# Designing a minibinder for a Phytophthora RRM domain-containing protein

Target, an RRM domain-containing protein from Phytophthora: MPTVQPWTLEQLASKRLPDAQLAGEKVMKKYQRGQPSDTLYVKNLAKAVELADLLAVFSAVLPPESGPEVLDIRHFTEGRMKCQAFVKYPTVELASGALLQVHGVVLKEKPLIVVSALINWVGHRLCMSILTLFHVVPQCFRKA

Starting minibinder, 64 residues: EETFELDISPEEFLEMIANADETFAQLEALKAQYEASGSPADQERARATKYLMRQMDNFINGEQ

The predicted pose of the binder on its target:
Amino acid sequence: MPTVQPWTLEQLASKRLPDAQLAGEKVMKKYQRGQPSDTLYVKNLAKAVELADLLAVFSAVLPPESGPEVLDIRHFTEGRMKCQAFVKYPTVELASGALLQVHGVVLKEKPLIVVSALINWVGHRLCMSILTLFHVVPQCFRKA
Amino acid sequence: EETFELDISPEEFLEMIANADETFAQLEALKAQYEASGSPADQERARATKYLMRQMDNFINGEQ
Repeated sequence: MPTVQPWTLEQLASKRLPDAQLAGEKVMKKYQRGQPSDTLYVKNLAKAVELADLLAVFSAVLPPESGPEVLDIRHFTEGRMKCQAFVKYPTVELASGALLQVHGVVLKEKPLIVVSALINWVGHRLCMSILTLFHVVPQCFRKA
Repeated sequence: EETFELDISPEEFLEMIANADETFAQLEALKAQYEASGSPADQERARATKYLMRQMDNFINGEQ
């Protein structure tokens, strides 16, 4: 774990785009916050962003007794997920607070787009087993 | 308008997303296998596979 100086809540607030300006970003089209979860999905990362930057920003909401080591960050630097990350907090409450504080914060020239990683499945669902992708169980594709 | 039940937990879906390159490659191969079949059941499976790939793509790219 690299040595990281957490941002302050004041730094987050000072770097957060105003709501009206953020709403004009193309990446906010069809934005959905998602349902509360201990895991956040972070999009629109600048290429220059490093793990240390993510630790610093997302640690800002941690209580004084917790350091960056309580976070579980998966930063994707290649492939379809590049310039994105999963950030997991110890509790749903901390993750929810972080979502509110960090969403729209400009990091390395691009505003962070943060959603709760629990997506809404209501309405339409596919029945599919994830265990083997070459053995999709036929009954999982039956009509509802 | 057809509806399908997706029997994947949110945690399983996140792991598919976390391994997106491999998952998309495997789903594409599976979809092609089903599409090559003359079976109506396999054609339905191909459509469901395509739907899942679209949902993953929307989740990753954030459009729609």

The site includes the target's strand residues Tyr41, Lys43, Phe76 and Phe86, its loop around Arg80 and Met81, and a mostly looped stretch from Ala117 onward. The binder meets it with three helices and an N-terminal loop.

All structures and binding outcomes here are computed, and none has been measured. Each variant mutates the template, meaning the best binder so far.

## Variant 1

Problem: Relative to the template, is Thr3Ser predicted to bind more tightly or more loosely?

Solution: Neither, so the template stays. In the binder's N-terminal loop, Thr3 rests on target His124. Serine keeps that contact and adds hydrogen bonds to the backbone of target Arg125 and Leu126, without apparent benefit.

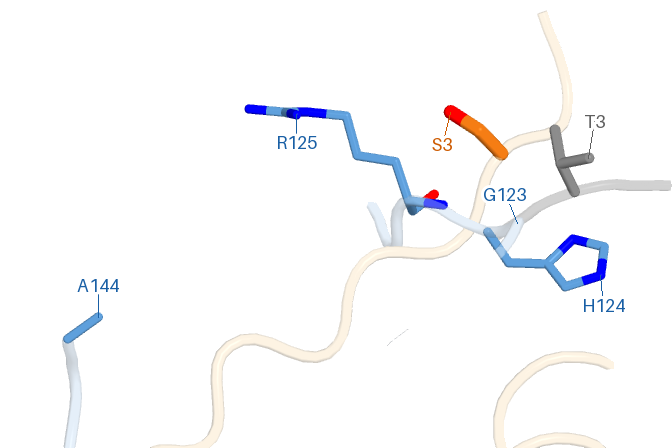
Thr3Ser near target His124 and Arg125, with the old side chain gray, the new one orange and target residues blue. In every panel, a dashed line is a polar contact in that particular model; only those that persist from model to model count as bonds in the text.

## Variant 2

Problem: Say whether Phe13Trp raises predicted binding.

Solution: It does, and this becomes the template. Phe13, in the binder's first helix, lies against target Ile119 and Trp121. Tryptophan keeps only the Trp121 contact, but its broader ring may cover that aromatic partner better.

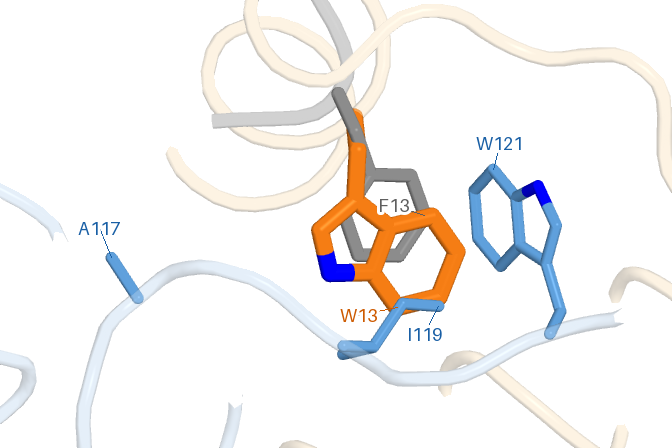
Phe13Trp with target Ala117, Ile119 and Trp121.

## Variant 3

Problem: Can Phe59Tyr be regarded as beneficial for modelled engagement of the target?

Solution: Yes, greatly, and it is carried forward. In the binder's third helix, either ring sits against target Tyr41 and Ile119, while the backbone hydrogen-bonds to target Lys43. Tyrosine adds a hydrogen bond to the backbone of target Ala117. Its hydroxyl probably supplies a polar anchor without sacrificing aromatic packing.

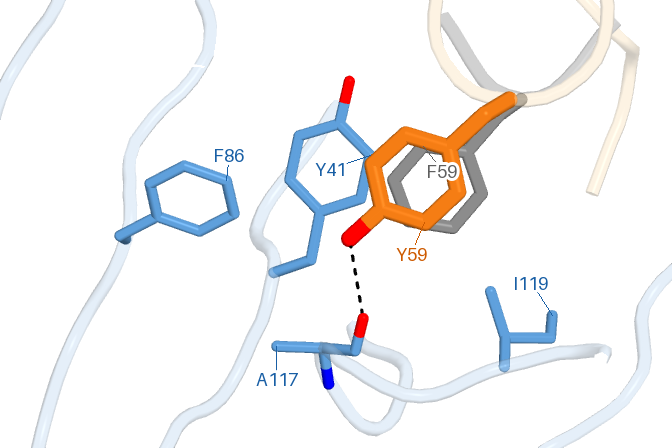
Phe59Tyr with target Tyr41, Phe86, Ala117 and Ile119.

## Variant 4

Problem: Is Ile17Met expected to bind more tightly or more loosely than the template?

Solution: Neither, and isoleucine stays. Both side chains reach from the binder's first helix to target Met81 and Phe86. This greasy patch seems to accept a branched or a flexible hydrophobic residue.

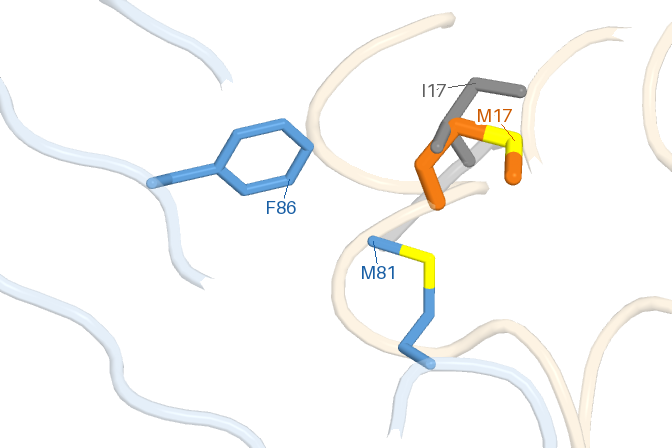
Ile17Met with target Met81 and Phe86.

## Variant 5

Problem: Does Ile60Gln raise predicted binding?

Solution: No, it lowers it sharply and is rejected. Ile60, in the binder's third helix, touches target Met81 and makes a backbone hydrogen bond to target Lys43. Glutamine still touches Met81, but the backbone bond moves to target Gln84. A polar amide is probably a poor partner for methionine, and a new salt bridge from binder Asp57 to target Arg80 does not compensate.

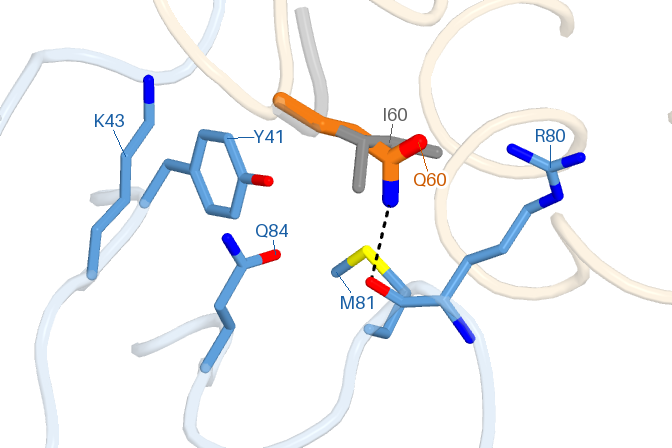
Ile60Gln with target Lys43, Arg80, Met81 and Gln84.

## Variant 6

Problem: Can Leu14Phe be considered beneficial for predicted engagement?

Solution: No, it is detrimental, so leucine stays. From the binder's first helix, Leu14 contacts target Phe86 and Ala117. Phenylalanine retains only Ala117, suggesting that the larger, rigid ring fits this space poorly.

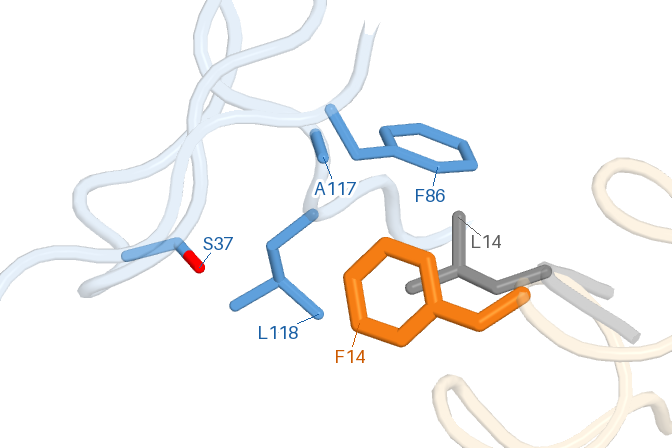
Leu14Phe with target Phe86, Ala117 and Leu118.

## Variant 7

Problem: Is Trp13Gly a tighter or a looser binder in the model?

Solution: Looser, and tryptophan is retained. Glycine gives up the packing against target Trp121 and only grazes target Ile119. The binder shifts, and its Tyr59 loses the hydrogen bond to target Ala117. Losing the ring probably matters, and glycine may also destabilize the helix.

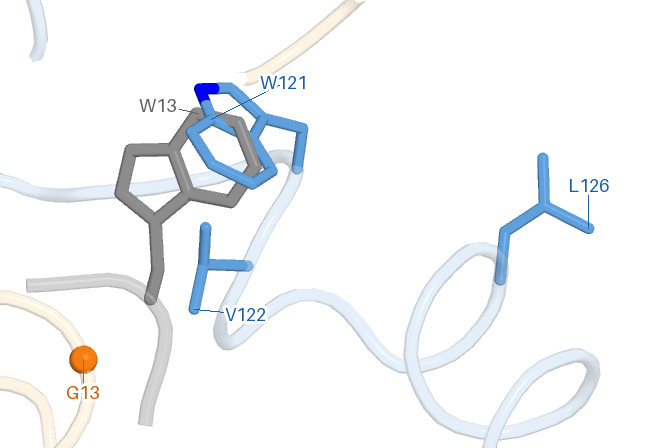
Trp13Gly with target Trp121, Val122 and Leu126.

## Variant 8

Problem: Say whether Thr49Phe raises computed binding.

Solution: It doesn't; binding is flat and the template stands. Neither residue at this third-helix position makes lasting contact with the target, so the added hydrophobic surface apparently goes unused.

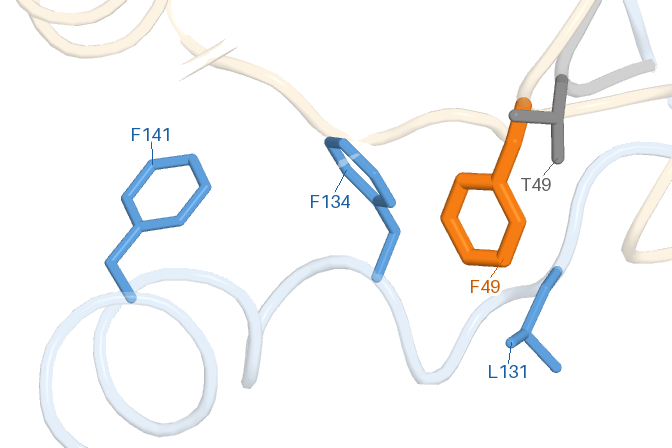
Thr49Phe with target Leu131, Phe134 and Phe141.

## Variant 9

Problem: Are Thr3Glu, Leu6Phe and Gly62Asp together beneficial for predicted engagement?

Solution: No, they are inconsequential and are not kept. All lie in the binder's terminal loops. Position 6 trades target Phe141 for Leu126, Pro138 and a backbone hydrogen bond with Arg125. Glu3 only brushes the target's C-terminus, and Asp62, like glycine, scarcely reaches target Lys43. Gains and losses may cancel.

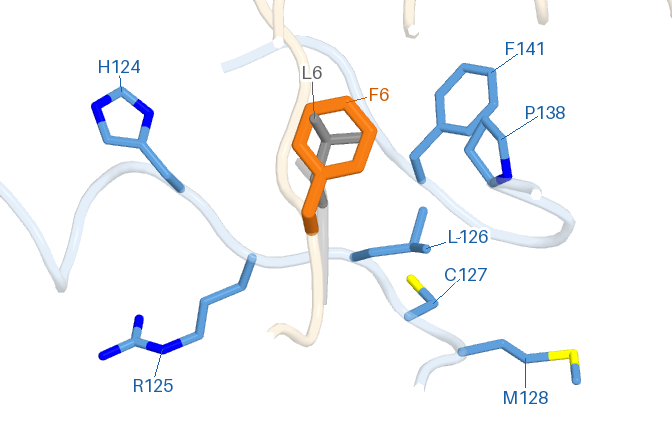
Leu6Phe with target Arg125, Leu126, Pro138 and Phe141.

## Variant 10

Problem: With Leu30Lys, Tyr51Arg and Gly62Ala, is binding predicted to be tighter or looser?

Solution: Looser, so the template is unchanged. Binder position 30, in the second helix, has no stable target contact before or after, and positions 51 and 62 make only glancing ones. The contacts do not explain the loss, and no single mutation can be blamed.

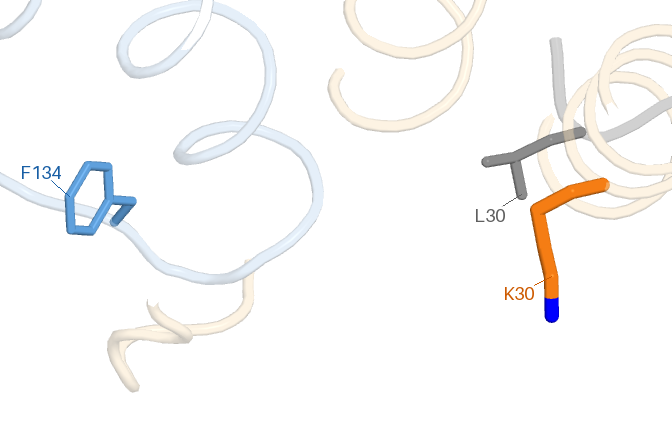
Leu30Lys with target Phe134.

## Variant 11

Problem: Do Glu2Arg, Asp7Glu and Phe24Tyr raise modelled binding?

Solution: They don't; it is level, and none is adopted. The charge reversal at binder position 2 removes a salt bridge to target Lys143, while binder Glu15 gains one to target Arg74, perhaps offsetting it. Position 7 stays peripheral, and either ring at position 24 rests on target Arg80.

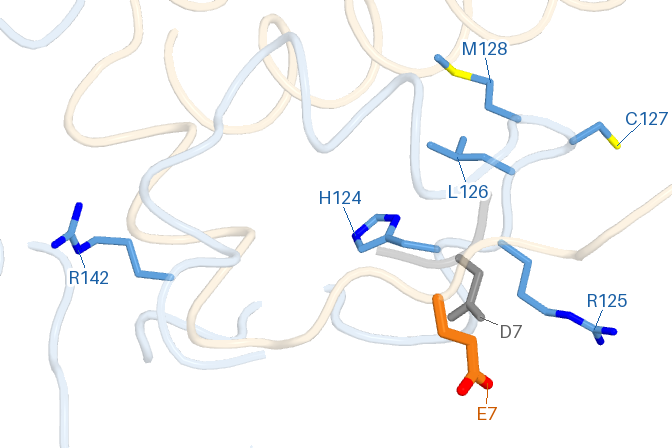
Asp7Glu with target His124, Arg125 and Arg142.

## Variant 12

Problem: Can Leu6Ile, Ala18Val and Arg45Leu be regarded as beneficial for computed engagement?

Solution: No, the set is strongly detrimental and is discarded. Binder position 6 loses target Phe141 and keeps only faint contacts. Val18 adds target Phe86 to alanine's contact with Phe76, while position 45 stays clear of the target. Valine may crowd the first helix against these rings, but the mutations are not separated.

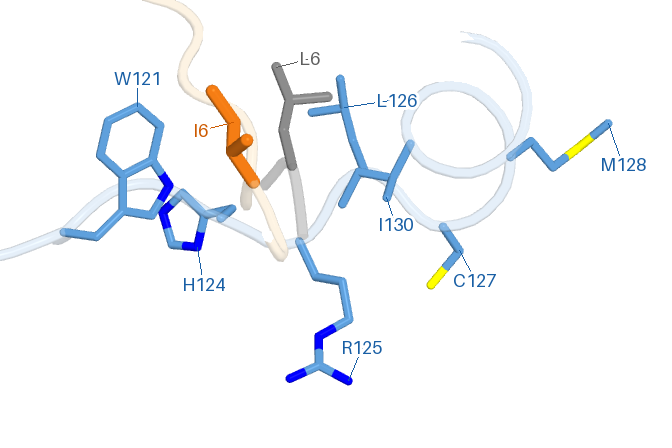
Leu6Ile with target Arg125, Leu126 and Ile130.

## Variant 13

Problem: Is the variant with Asp7Tyr, Pro10Trp and Ala48Phe expected to bind more tightly or more loosely?

Solution: Far more loosely, so the template stands. Yet each new ring gains contacts. Binder Tyr7 engages target Cys140, Phe141 and Arg142, Trp10 adds target Thr39 to proline's Leu118 contact, and Phe48 reaches target Phe134 and Phe141. These gains do not account for the drop, though the combined bulk may disturb the fit.

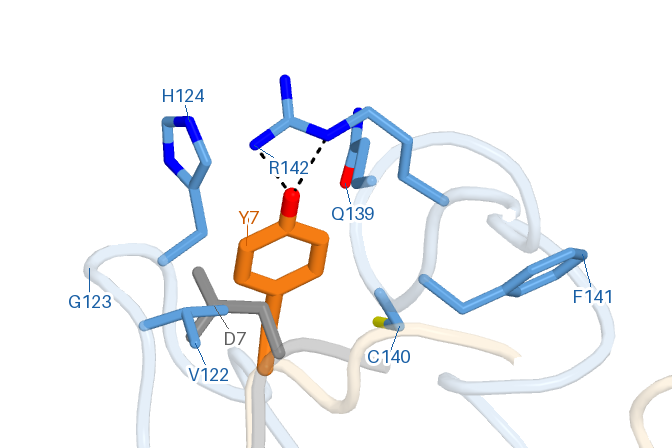
Asp7Tyr with target Cys140, Phe141 and Arg142.

## Variant 14

Problem: Say whether Gln26Lys, Gly62Asp and Glu63Tyr raise predicted binding.

Solution: They do, and all enter the template. In the binder's C-terminal loop, Glu63 touches only target Lys26. Tyrosine instead nestles among target Lys30, Tyr31, Lys43, Ile113, Val115 and Ile119, and hydrogen-bonds to the backbone of Lys30 and Gln32. Binder Asp62 gains a backbone hydrogen bond to target Lys43, and binder Lys26 reaches target Val136. A ring with a polar tip plausibly suits this mixed pocket, although the credit belongs to the set.

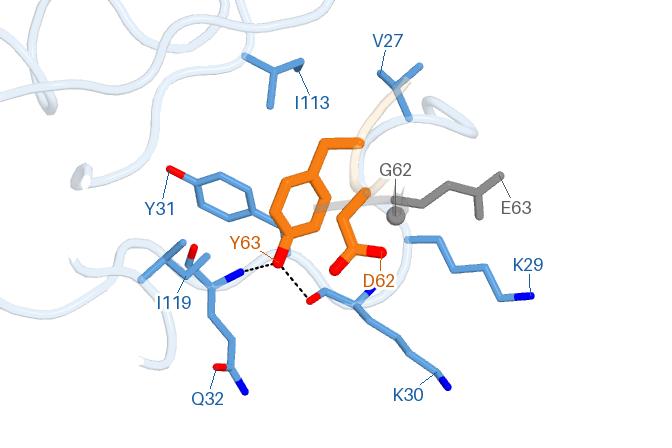
Glu63Tyr and Gly62Asp with target Lys30, Tyr31, Gln32, Ile113 and Ile119.

## Variant 15

Problem: Are Leu6Phe, Tyr59Phe and Tyr63Glu beneficial for modelled engagement?

Solution: No, they are highly detrimental and are dropped. Binder Phe59 loses the hydrogen bond to target Ala117, and Glu63 has no lasting target contact. Position 6 exchanges target Leu126 and Leu133 for Val137. The result fits a role for both tyrosines, but cannot apportion the loss.

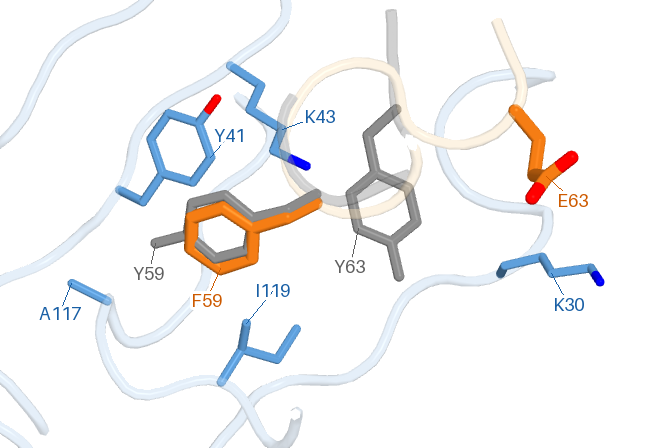
Tyr63Glu and Tyr59Phe with target Lys30, Tyr41, Lys43, Ala117 and Ile119, the old binder laid onto the new pose.

## Variant 16

Problem: Relative to the template, is Leu14Ala predicted to be tighter or looser?

Solution: Looser, and leucine remains. Alanine loses both target Phe86 and Ala117, probably because it is too short. With phenylalanine also faring worse, this position appears to need an intermediate size.

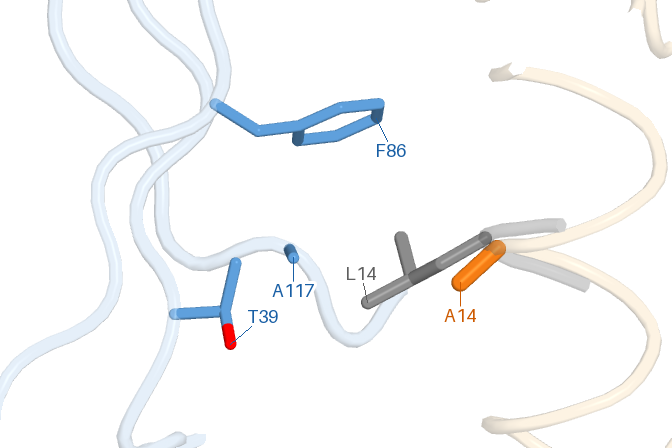
Leu14Ala with target Thr39, Phe86 and Ala117.

## The resulting design

The best design overall is variant 14: EETFELDISPEEWLEMIANADETFAKLEALKAQYEASGSPADQERARATKYLMRQMDNYINDYQ

It carries Phe13Trp, Gln26Lys, Phe59Tyr, Gly62Asp and Glu63Tyr. It is predicted to bind far better than the starting design, with a confidently modelled interface.

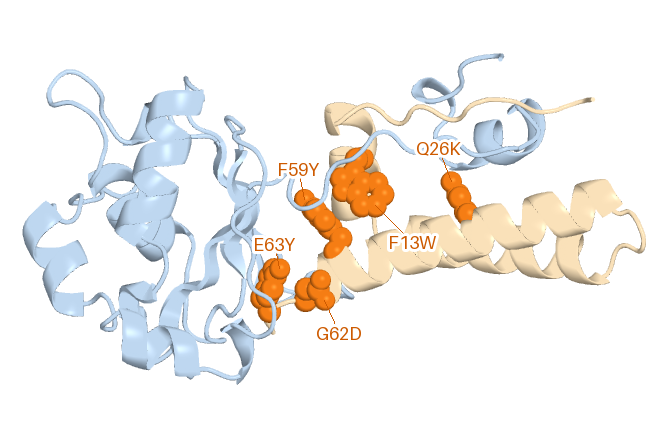
The final complex, with the target pale blue, the binder pale orange and the side chains changed from the start as orange spheres.

## What this target wants

The predictions favor a hydrophobic first helix on the binder: tryptophan at 13 against target Trp121, leucine at 14 against target Phe86 and Ala117, and isoleucine or methionine at 17 against target Met81 and Phe86.

Near the binder's C-terminus, they favor tyrosine at 59, bonded to the backbone of target Ala117, and isoleucine at 60 beside target Met81. Tyrosine at 63, in the pocket by target Tyr31, also looks favorable, though it was never tested alone.

They disfavor glycine at 13, alanine or phenylalanine at 14, and glutamine at 60. The binder's pose shifts in every variant, so extra contacts alone are a poor guide, and adding several bulky rings at the interface's edge is best avoided.